User: The target is an ADP-ribosylglycohydrolase family protein from unclassified Dysgonomonas.

Target sequence: MASCVIITYIVHRHLANQVVLKSDILSIANEYNSRTTEYIELAYQNNINALALDEYGKIGYTLKTLSAALWAYNYSSDFYSGIRTIIEKGGDADTNGAVTGALLGLKFGLNSIPKSLIKNLVGNDILVNKINSFIALQ

Starting minibinder: DSAFAIIIAILKAIVEYRRRNGSDDERVRDALRTVLFGVIAFVAARSGGDPDETERALDSFIDRLQ

Backbone model:
Amino acid sequence: MASCVIITYIVHRHLANQVVLKSDILSIANEYNSRTTEYIELAYQNNINALALDEYGKIGYTLKTLSAALWAYNYSSDFYSGIRTIIEKGGDADTNGAVTGALLGLKFGLNSIPKSLIKNLVGNDILVNKINSFIALQ
Amino acid sequence: DSAFAIIIAILKAIVEYRRRNGSDDERVRDALRTVLFGVIAFVAARSGGDPDETERALDSFIDRLQ
Repeated sequence: MASCVIITYIVHRHLANQVVLKSDILSIANEYNSRTTEYIELAYQNNINALALDEYGKIGYTLKTLSAALWAYNYSSDFYSGIRTIIEKGGDADTNGAVTGALLGLKFGLNSIPKSLIKNLVGNDILVNKINSFIALQ
Repeated sequence: DSAFAIIIAILKAIVEYRRRNGSDDERVRDALRTVLFGVIAFVAARSGGDPDETERALDSFIDRLQ
């Protein structure tokens, strides 16, 4: 719940060409609970280890995934290095990486995604056609 | 799965933004395309470029949005 509301705020600010503000995210987080606020604060510290993504008993926790993606949004220099950094910290790397990929794709744009990653896939045309067909229906 | 819920929330937020602004905004369509390619690039990086695994992931995201 909190993670979806916060991520929706980020997307709308980005699409409106407006800066994502920590104070706005904290205001949203404070309407939920102190735990949400704590994860947001961690996402704004330039120390990924503070996120403790592999912490026992909290792997797969939605707030950790949000904090990982938001951290990468805040501190990554490019799409690929941001993704690699999140994956390398373990935990629920599949979940964290997928959400981070979505958010960094939004932040850095299509041209920032390594074209070799996409072009070297067998079936590249199939993937592109599926995405374009989906976009056309929206 | 909570990852899919957040990604779907991102995609729905983009669609809702376009609907509210009442136009065929190329920026909004580019954002949808970019988010989907960002997710697919991550899946490809993790799978070592396995096309079947990457396609199944894309299908799963598209199906979850239907």

Expert: All structures and outcomes discussed here are model predictions, untested by experiment.

User: Binder Ile7, in helix 1, rests against target Ala98 and Val99. Should mutating Ile7 to Val give worse binding than the parent, the best design so far?

Expert: No, predicted binding is about the same, so the parent stays. Valine keeps Val99 but loses Ala98, suggesting that isoleucine's extra carbon adds little.

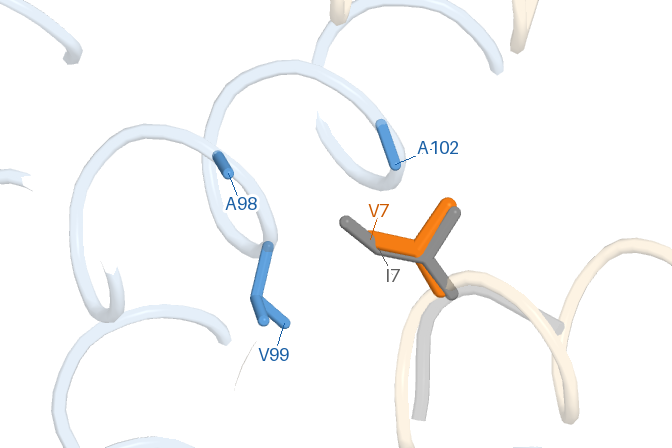
Binder Ile7 to Val beside target Ala98, Val99 and Ala102, with the old side chain gray, the new one orange and target residues blue. Throughout, dashed lines are the polar contacts of just the one model drawn; a bond that most other predictions lack is treated as absent in the text.

User: Binder Asp30, in helix 2, has no lasting target contact. Should I worry about Asp30 to Glu?

Expert: No, it seems to leave predicted binding alone, and the parent stays. Glutamate keeps the charge and only grazes target Leu110.

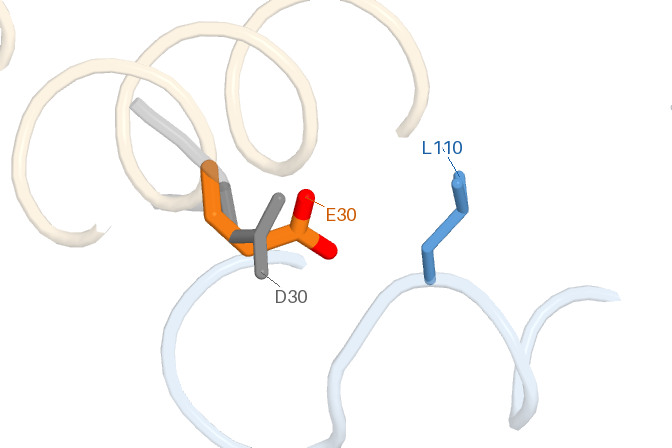
Binder Asp30 to Glu near target Leu110.

User: Binder Phe42, in helix 2, lies against target Ile83, Ile87, Asp94, Gly97 and Ala98. Is Phe42 to Tyr beneficial?

Expert: No, it is predicted to be inconsequential and is not kept. Tyrosine hydrogen-bonds to the backbone of target Ala93 but loses Ile83, perhaps an even trade.

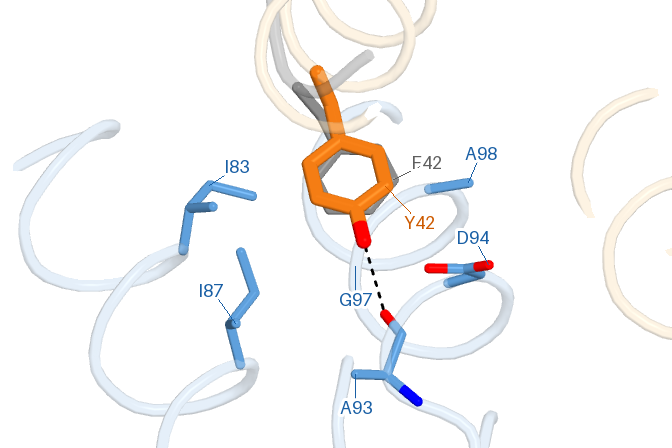
Binder Phe42 to Tyr among target Ile83, Ile87, Ala93 and Asp94.

User: Binder Ile10 meets target Ile7 and Val11, binder Phe37 meets target Leu110, Ile118, Val128 and Ile131, and binder Gln66 has no steady partner. Should Ile10 to Arg, Phe37 to Tyr and Gln66 to Glu together weaken binding?

Expert: Yes, the design is predicted to bind far worse and is dropped. Tyr37 keeps its neighbors and Glu66 stays free, but Arg10 loses its contacts. A charge facing a hydrophobic patch is the likeliest cause, though no mutation is isolated.

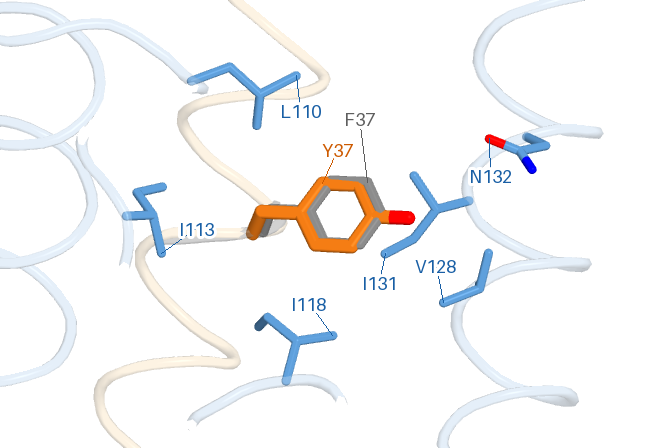
Binder Phe37 to Tyr among target Leu110, Ile118, Val128 and Ile131.

User: Binder Arg18, in helix 1, touches target Gln138 and hydrogen-bonds to its backbone. Could Arg18 to Trp wreck binding?

Expert: No, predicted binding hardly moves, and the parent stays. Tryptophan lies against target Ile135 and Gln138 while binder Arg19 hydrogen-bonds to Gln138, which may compensate for the lost bond.

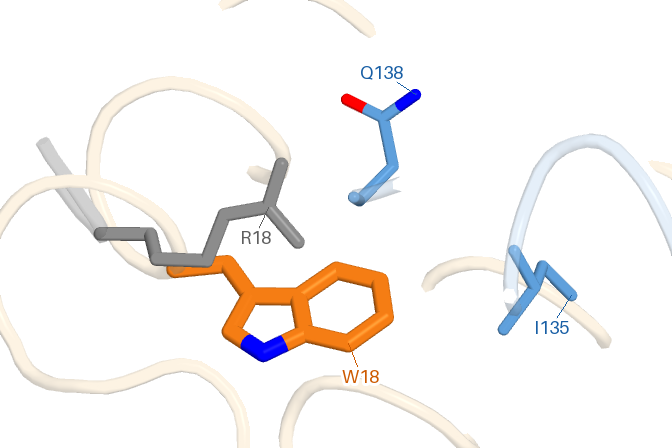
Binder Arg18 to Trp beside target Ile135 and Gln138.

User: Binder Ile14 touches target Leu15, binder Leu32 touches target Ile135, and binder Arg46 forms a salt bridge with target Asp94. Do Ile14 to Trp, Leu32 to Gln and Arg46 to His help?

Expert: No, they are predicted to be highly detrimental and are discarded. The binder cannot be placed reliably, so its new contacts are unknown. Crowding at 14, polarity at 32 and loss of charge at 46 could each contribute.

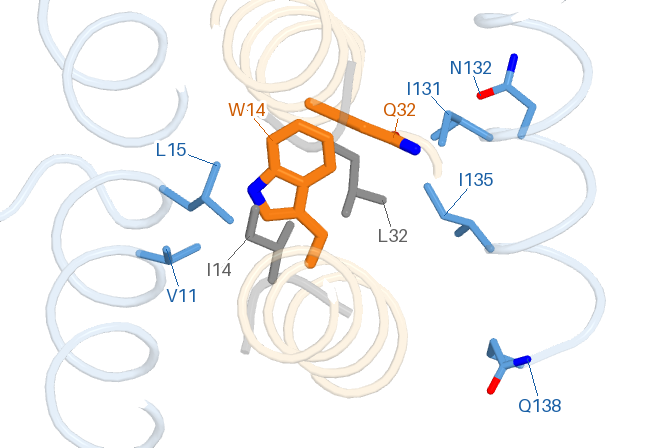
Binder Ile14 to Trp and Leu32 to Gln, with target Val11, Leu15 and Ile135.

User: Binder Gly38, in helix 2, only brushes target Phe79, Gly101 and Ile113. Should Gly38 to Ala bind worse than the parent?

Expert: No, it should bind better, and this design becomes the parent. The new methyl group sits against target Phe79, probably filling a small hydrophobic gap. Alanine also generally stabilizes helices better than glycine.

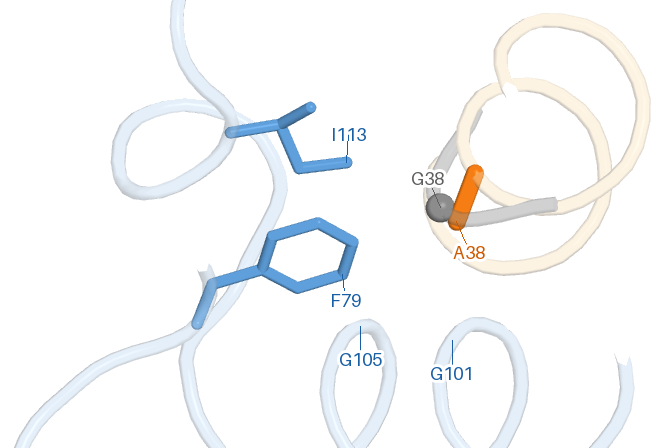
Binder Gly38 to Ala near target Phe79, Gly101 and Ile113.

User: Binder Asp24 is in a loop, without steady target contact. Is Asp24 to Thr a worry?

Expert: No, predicted binding is essentially unchanged, and the parent stays. Threonine finds no lasting partner either, which probably explains the indifference.

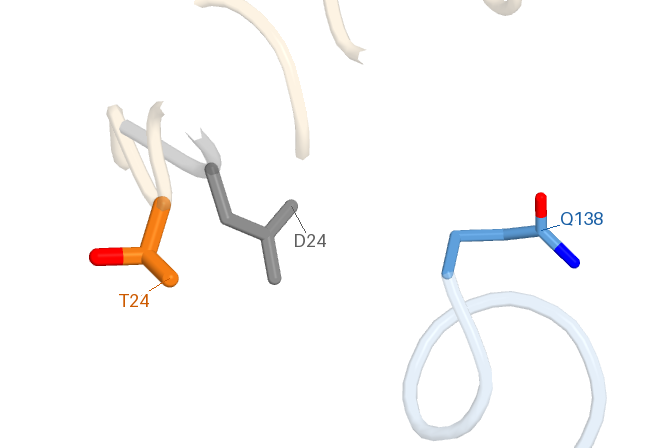
Binder Asp24 to Thr, with target Gln138.

User: Binder Glu16 skims target His12, binder Val39 touches target Ala102, and binder Phe42 covers target Ile87, Asp94, Gly97 and Ala98. Can Glu16 to Lys, Val39 to Ile and Phe42 to Arg count as beneficial?

Expert: No, predicted binding is much worse, so they are dropped. Lys16 and Ile39 have no steady partners. Arg42 hydrogen-bonds to target Thr95 and keeps Ala98 but leaves the rest of the pocket. Its charge may suit that largely nonpolar site poorly, though the other mutations could share the blame.

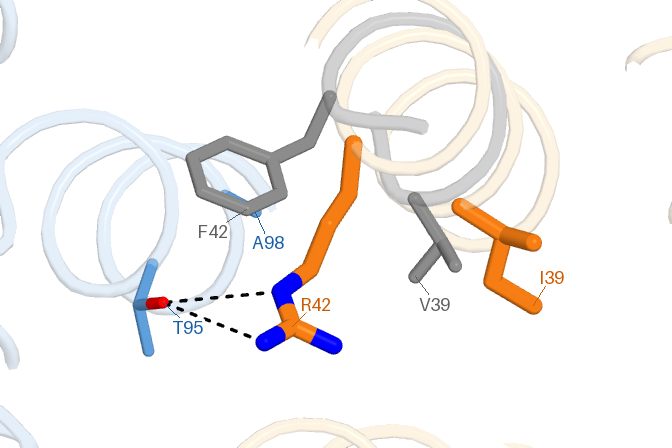
Binder Phe42 to Arg and Val39 to Ile with target Thr95 and Ala98, the old binder overlaid on the new placement.

User: Binder Val15 grazes target Gln138, binder Arg29 touches target Ile135, and binder Leu58, in helix 3, meets target Leu127, Lys130 and Ile131. Should Val15 to Pro, Arg29 to Tyr and Leu58 to Val weaken binding?

Expert: Yes, the prediction is worse than the parent, which stays. Tyr29 keeps Ile135, Pro15 has no steady contact, and Val58 reaches only Leu127. Proline may distort helix 1, and valine may be too short.

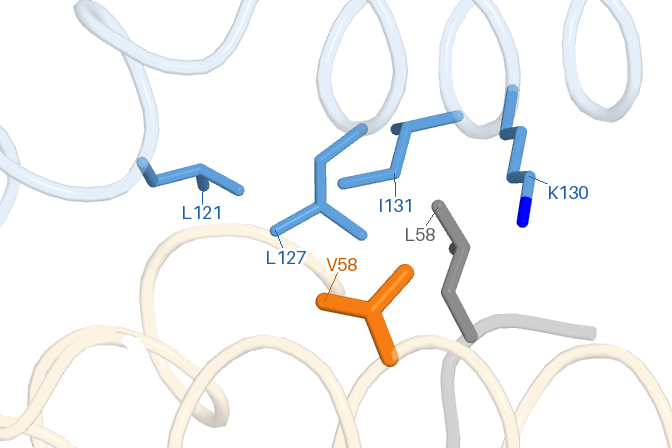
Binder Leu58 to Val near target Leu127, Lys130 and Ile131.

User: Binder Leu36, in helix 2, leans on target Phe134. Should I be concerned about Leu36 to Arg?

Expert: Yes, binding is predicted to worsen sharply, and the mutation is dropped. Arginine touches target Ile131, Asn132 and Ile135 and hydrogen-bonds to Asn132, but abandons Phe134. The new contacts probably cannot repay the cost of putting a charge among hydrophobic side chains.

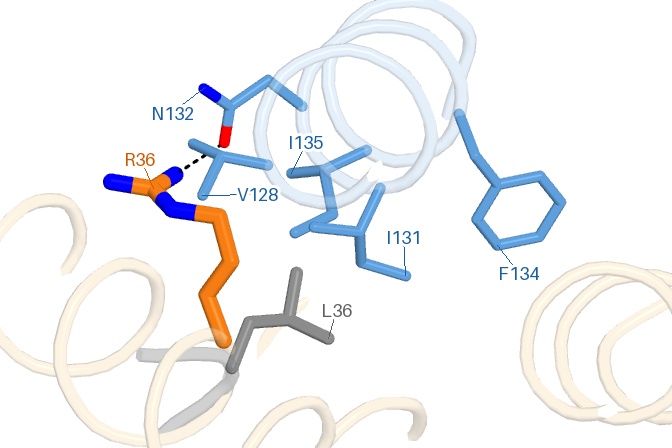
Binder Leu36 to Arg among target Ile131, Asn132, Phe134 and Ile135.

User: Binder Arg29 and Arg33 touch target Ile135, Arg33 also hydrogen-bonds to target Asn132, and binder Thr54 touches target Leu127. Are Arg29 to Lys, Arg33 to Tyr and Thr54 to Arg an advantage?

Expert: No, they are predicted to be detrimental, and the parent stays. All those contacts survive and Tyr33 adds target Ile131, so the contacts do not explain the decline.

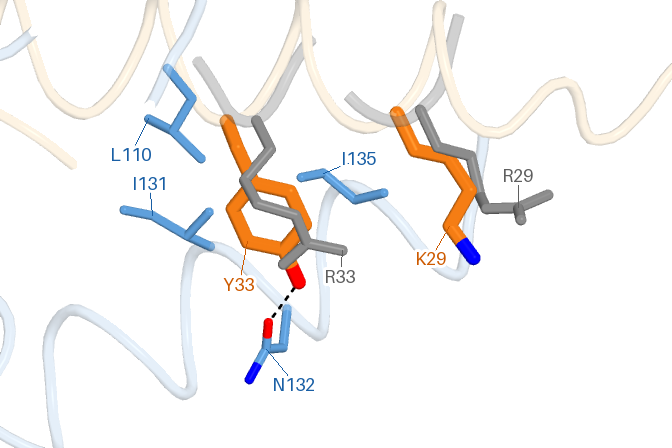
Binder Arg33 to Tyr and Arg29 to Lys near target Ile131, Asn132 and Ile135.

User: Binder Ile7 meets target Ala98 and Val99, binder Arg29 meets target Ile135, and binder Phe42 meets target Ile87, Asp94, Gly97 and Ala98. Should Ile7 to Val, Arg29 to Lys and Phe42 to Val bind worse?

Expert: No, the design should bind better and becomes the parent. Val7 and Lys29 keep their partners, while Val42 touches target Ile83, Gly97 and Ala98. Binder Ile6 gains target Thr65, and binder Ile10 gains target Ala102. Smaller side chains may let the helices settle more snugly. Ile7 to Val was neutral alone in an earlier parent, but no single mutation can be credited here.

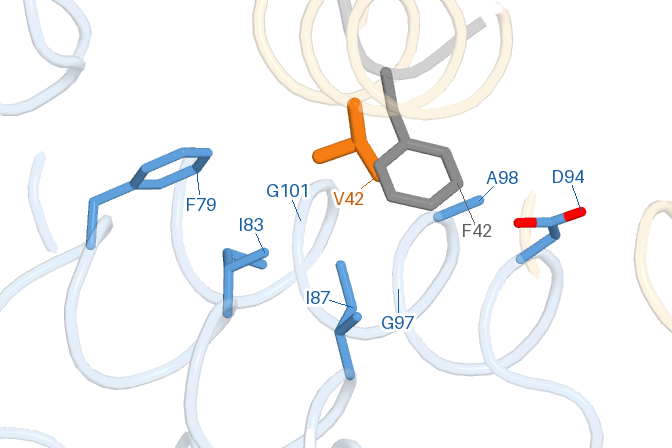
Binder Phe42 to Val among target Ile83, Ile87, Gly97 and Ala98.

User: Binder Ile6, in helix 1, contacts target Ser3, Ile7, Thr65 and Val99. Might Ile6 to Leu ruin binding?

Expert: No, it should enhance it, and this becomes the parent. Leucine keeps those partners and adds target Cys4 and Leu66, while binder Ala3 gains a backbone hydrogen bond to target Thr95. Branching farther from the backbone probably fits this pocket better.

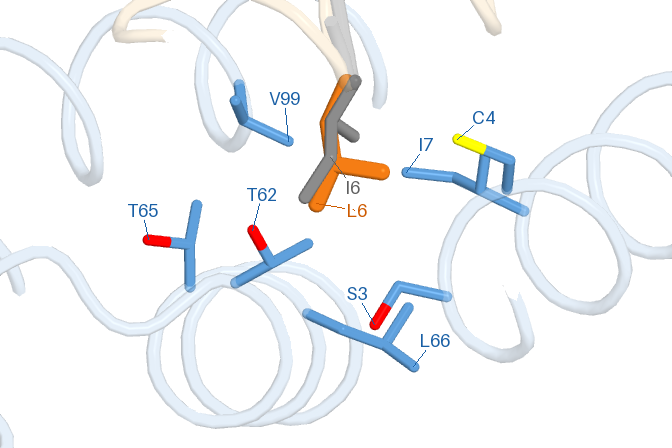
Binder Ile6 to Leu among target Ser3, Cys4, Ile7, Thr65, Leu66 and Val99.

User: Binder Val43, in helix 2, has no steady target partner. Is Val43 to Tyr beneficial?

Expert: No, it is predicted to be detrimental and is not kept. Tyrosine finds no partner either, while binder Ala3 loses its hydrogen bond and binder Leu6 loses target Ile7. The effect may be indirect, since local contacts do not explain it.

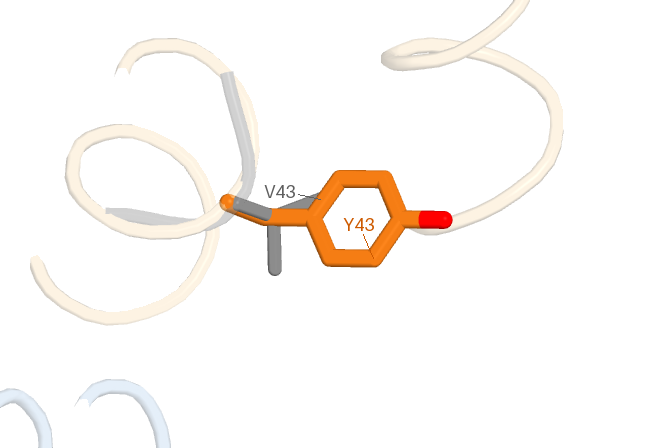
Binder Val43 to Tyr, with no target residue close enough to draw.

User: In helix 3, binder Glu55 touches target Leu127 and salt-bridges to target Lys130, binder Leu58 meets both plus target Ile131, and binder Ile62 touches target Phe134. Should Glu55 to Arg, Leu58 to Pro and Ile62 to Phe weaken binding?

Expert: Yes, predicted binding is worse, so the parent stays. Phe62 adds Lys130 and Ile131, but Arg55 loses its contacts and Pro58 keeps only Leu127. Charge reversal beside Lys130 and proline within a helix are both plausible causes.

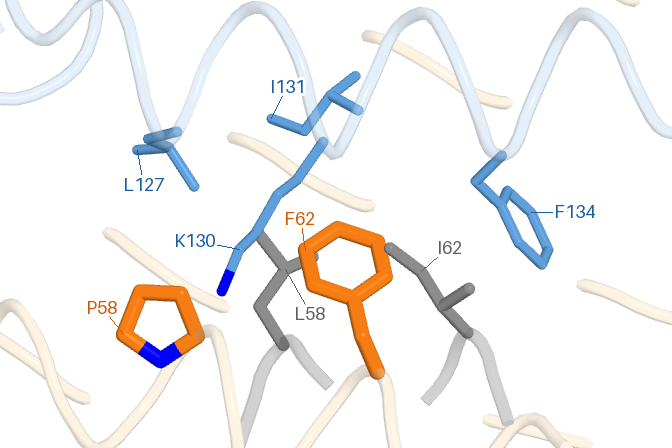
Binder Ile62 to Phe and Leu58 to Pro near target Leu127, Lys130, Ile131 and Phe134.

User: Which design is best overall?

Expert: The one carrying Ile6 to Leu, Ile7 to Val, Arg29 to Lys, Gly38 to Ala and Phe42 to Val. It is predicted to bind far better than the start, with a confidently modelled interface.

Final sequence: DSAFALVIAILKAIVEYRRRNGSDDERVKDALRTVLFAVIAVVAARSGGDPDETERALDSFIDRLQ

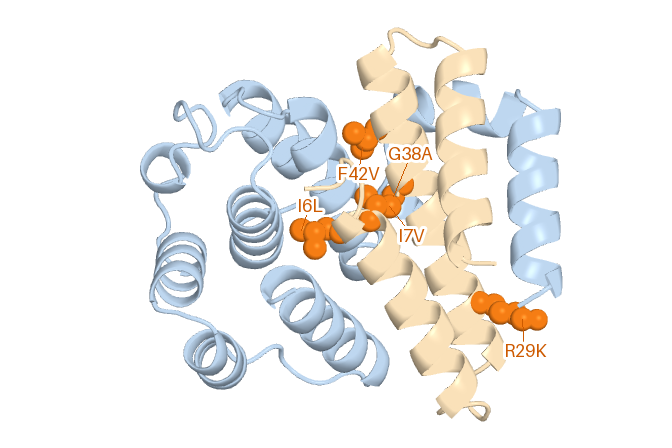
The final complex, with the target pale blue, the binder pale orange and side chains that differ from the start as orange spheres.

User: What does this target want from a binder?

Expert: The predictions favor closely fitting hydrophobic side chains. In binder helix 1, that means leucine at 6 near target Leu66 and Val99, and aliphatic residues at 10 and 14 against target Val11 and Leu15. In helix 2, they favor leucine at 36 by target Phe134, an aromatic at 37 by target Leu110 and Val128, and alanine at 38 against target Phe79. Position 42 need not be aromatic, as valine serves in the best design. In helix 3, Leu58 covers target Leu127 and Ile131.

The best design also retains salt bridges from binder Arg46 to target Asp94, and from binder Glu55 and Asp59 to target Lys130.

The predictions argue against arginine at 36 and tyrosine at 43. Less certainly, because these come in combination, they disfavor arginine at 10 or 42, prolines within helices, a shorter residue at 58 and breaking the salt bridges. Extra contacts alone do not ensure better predicted binding.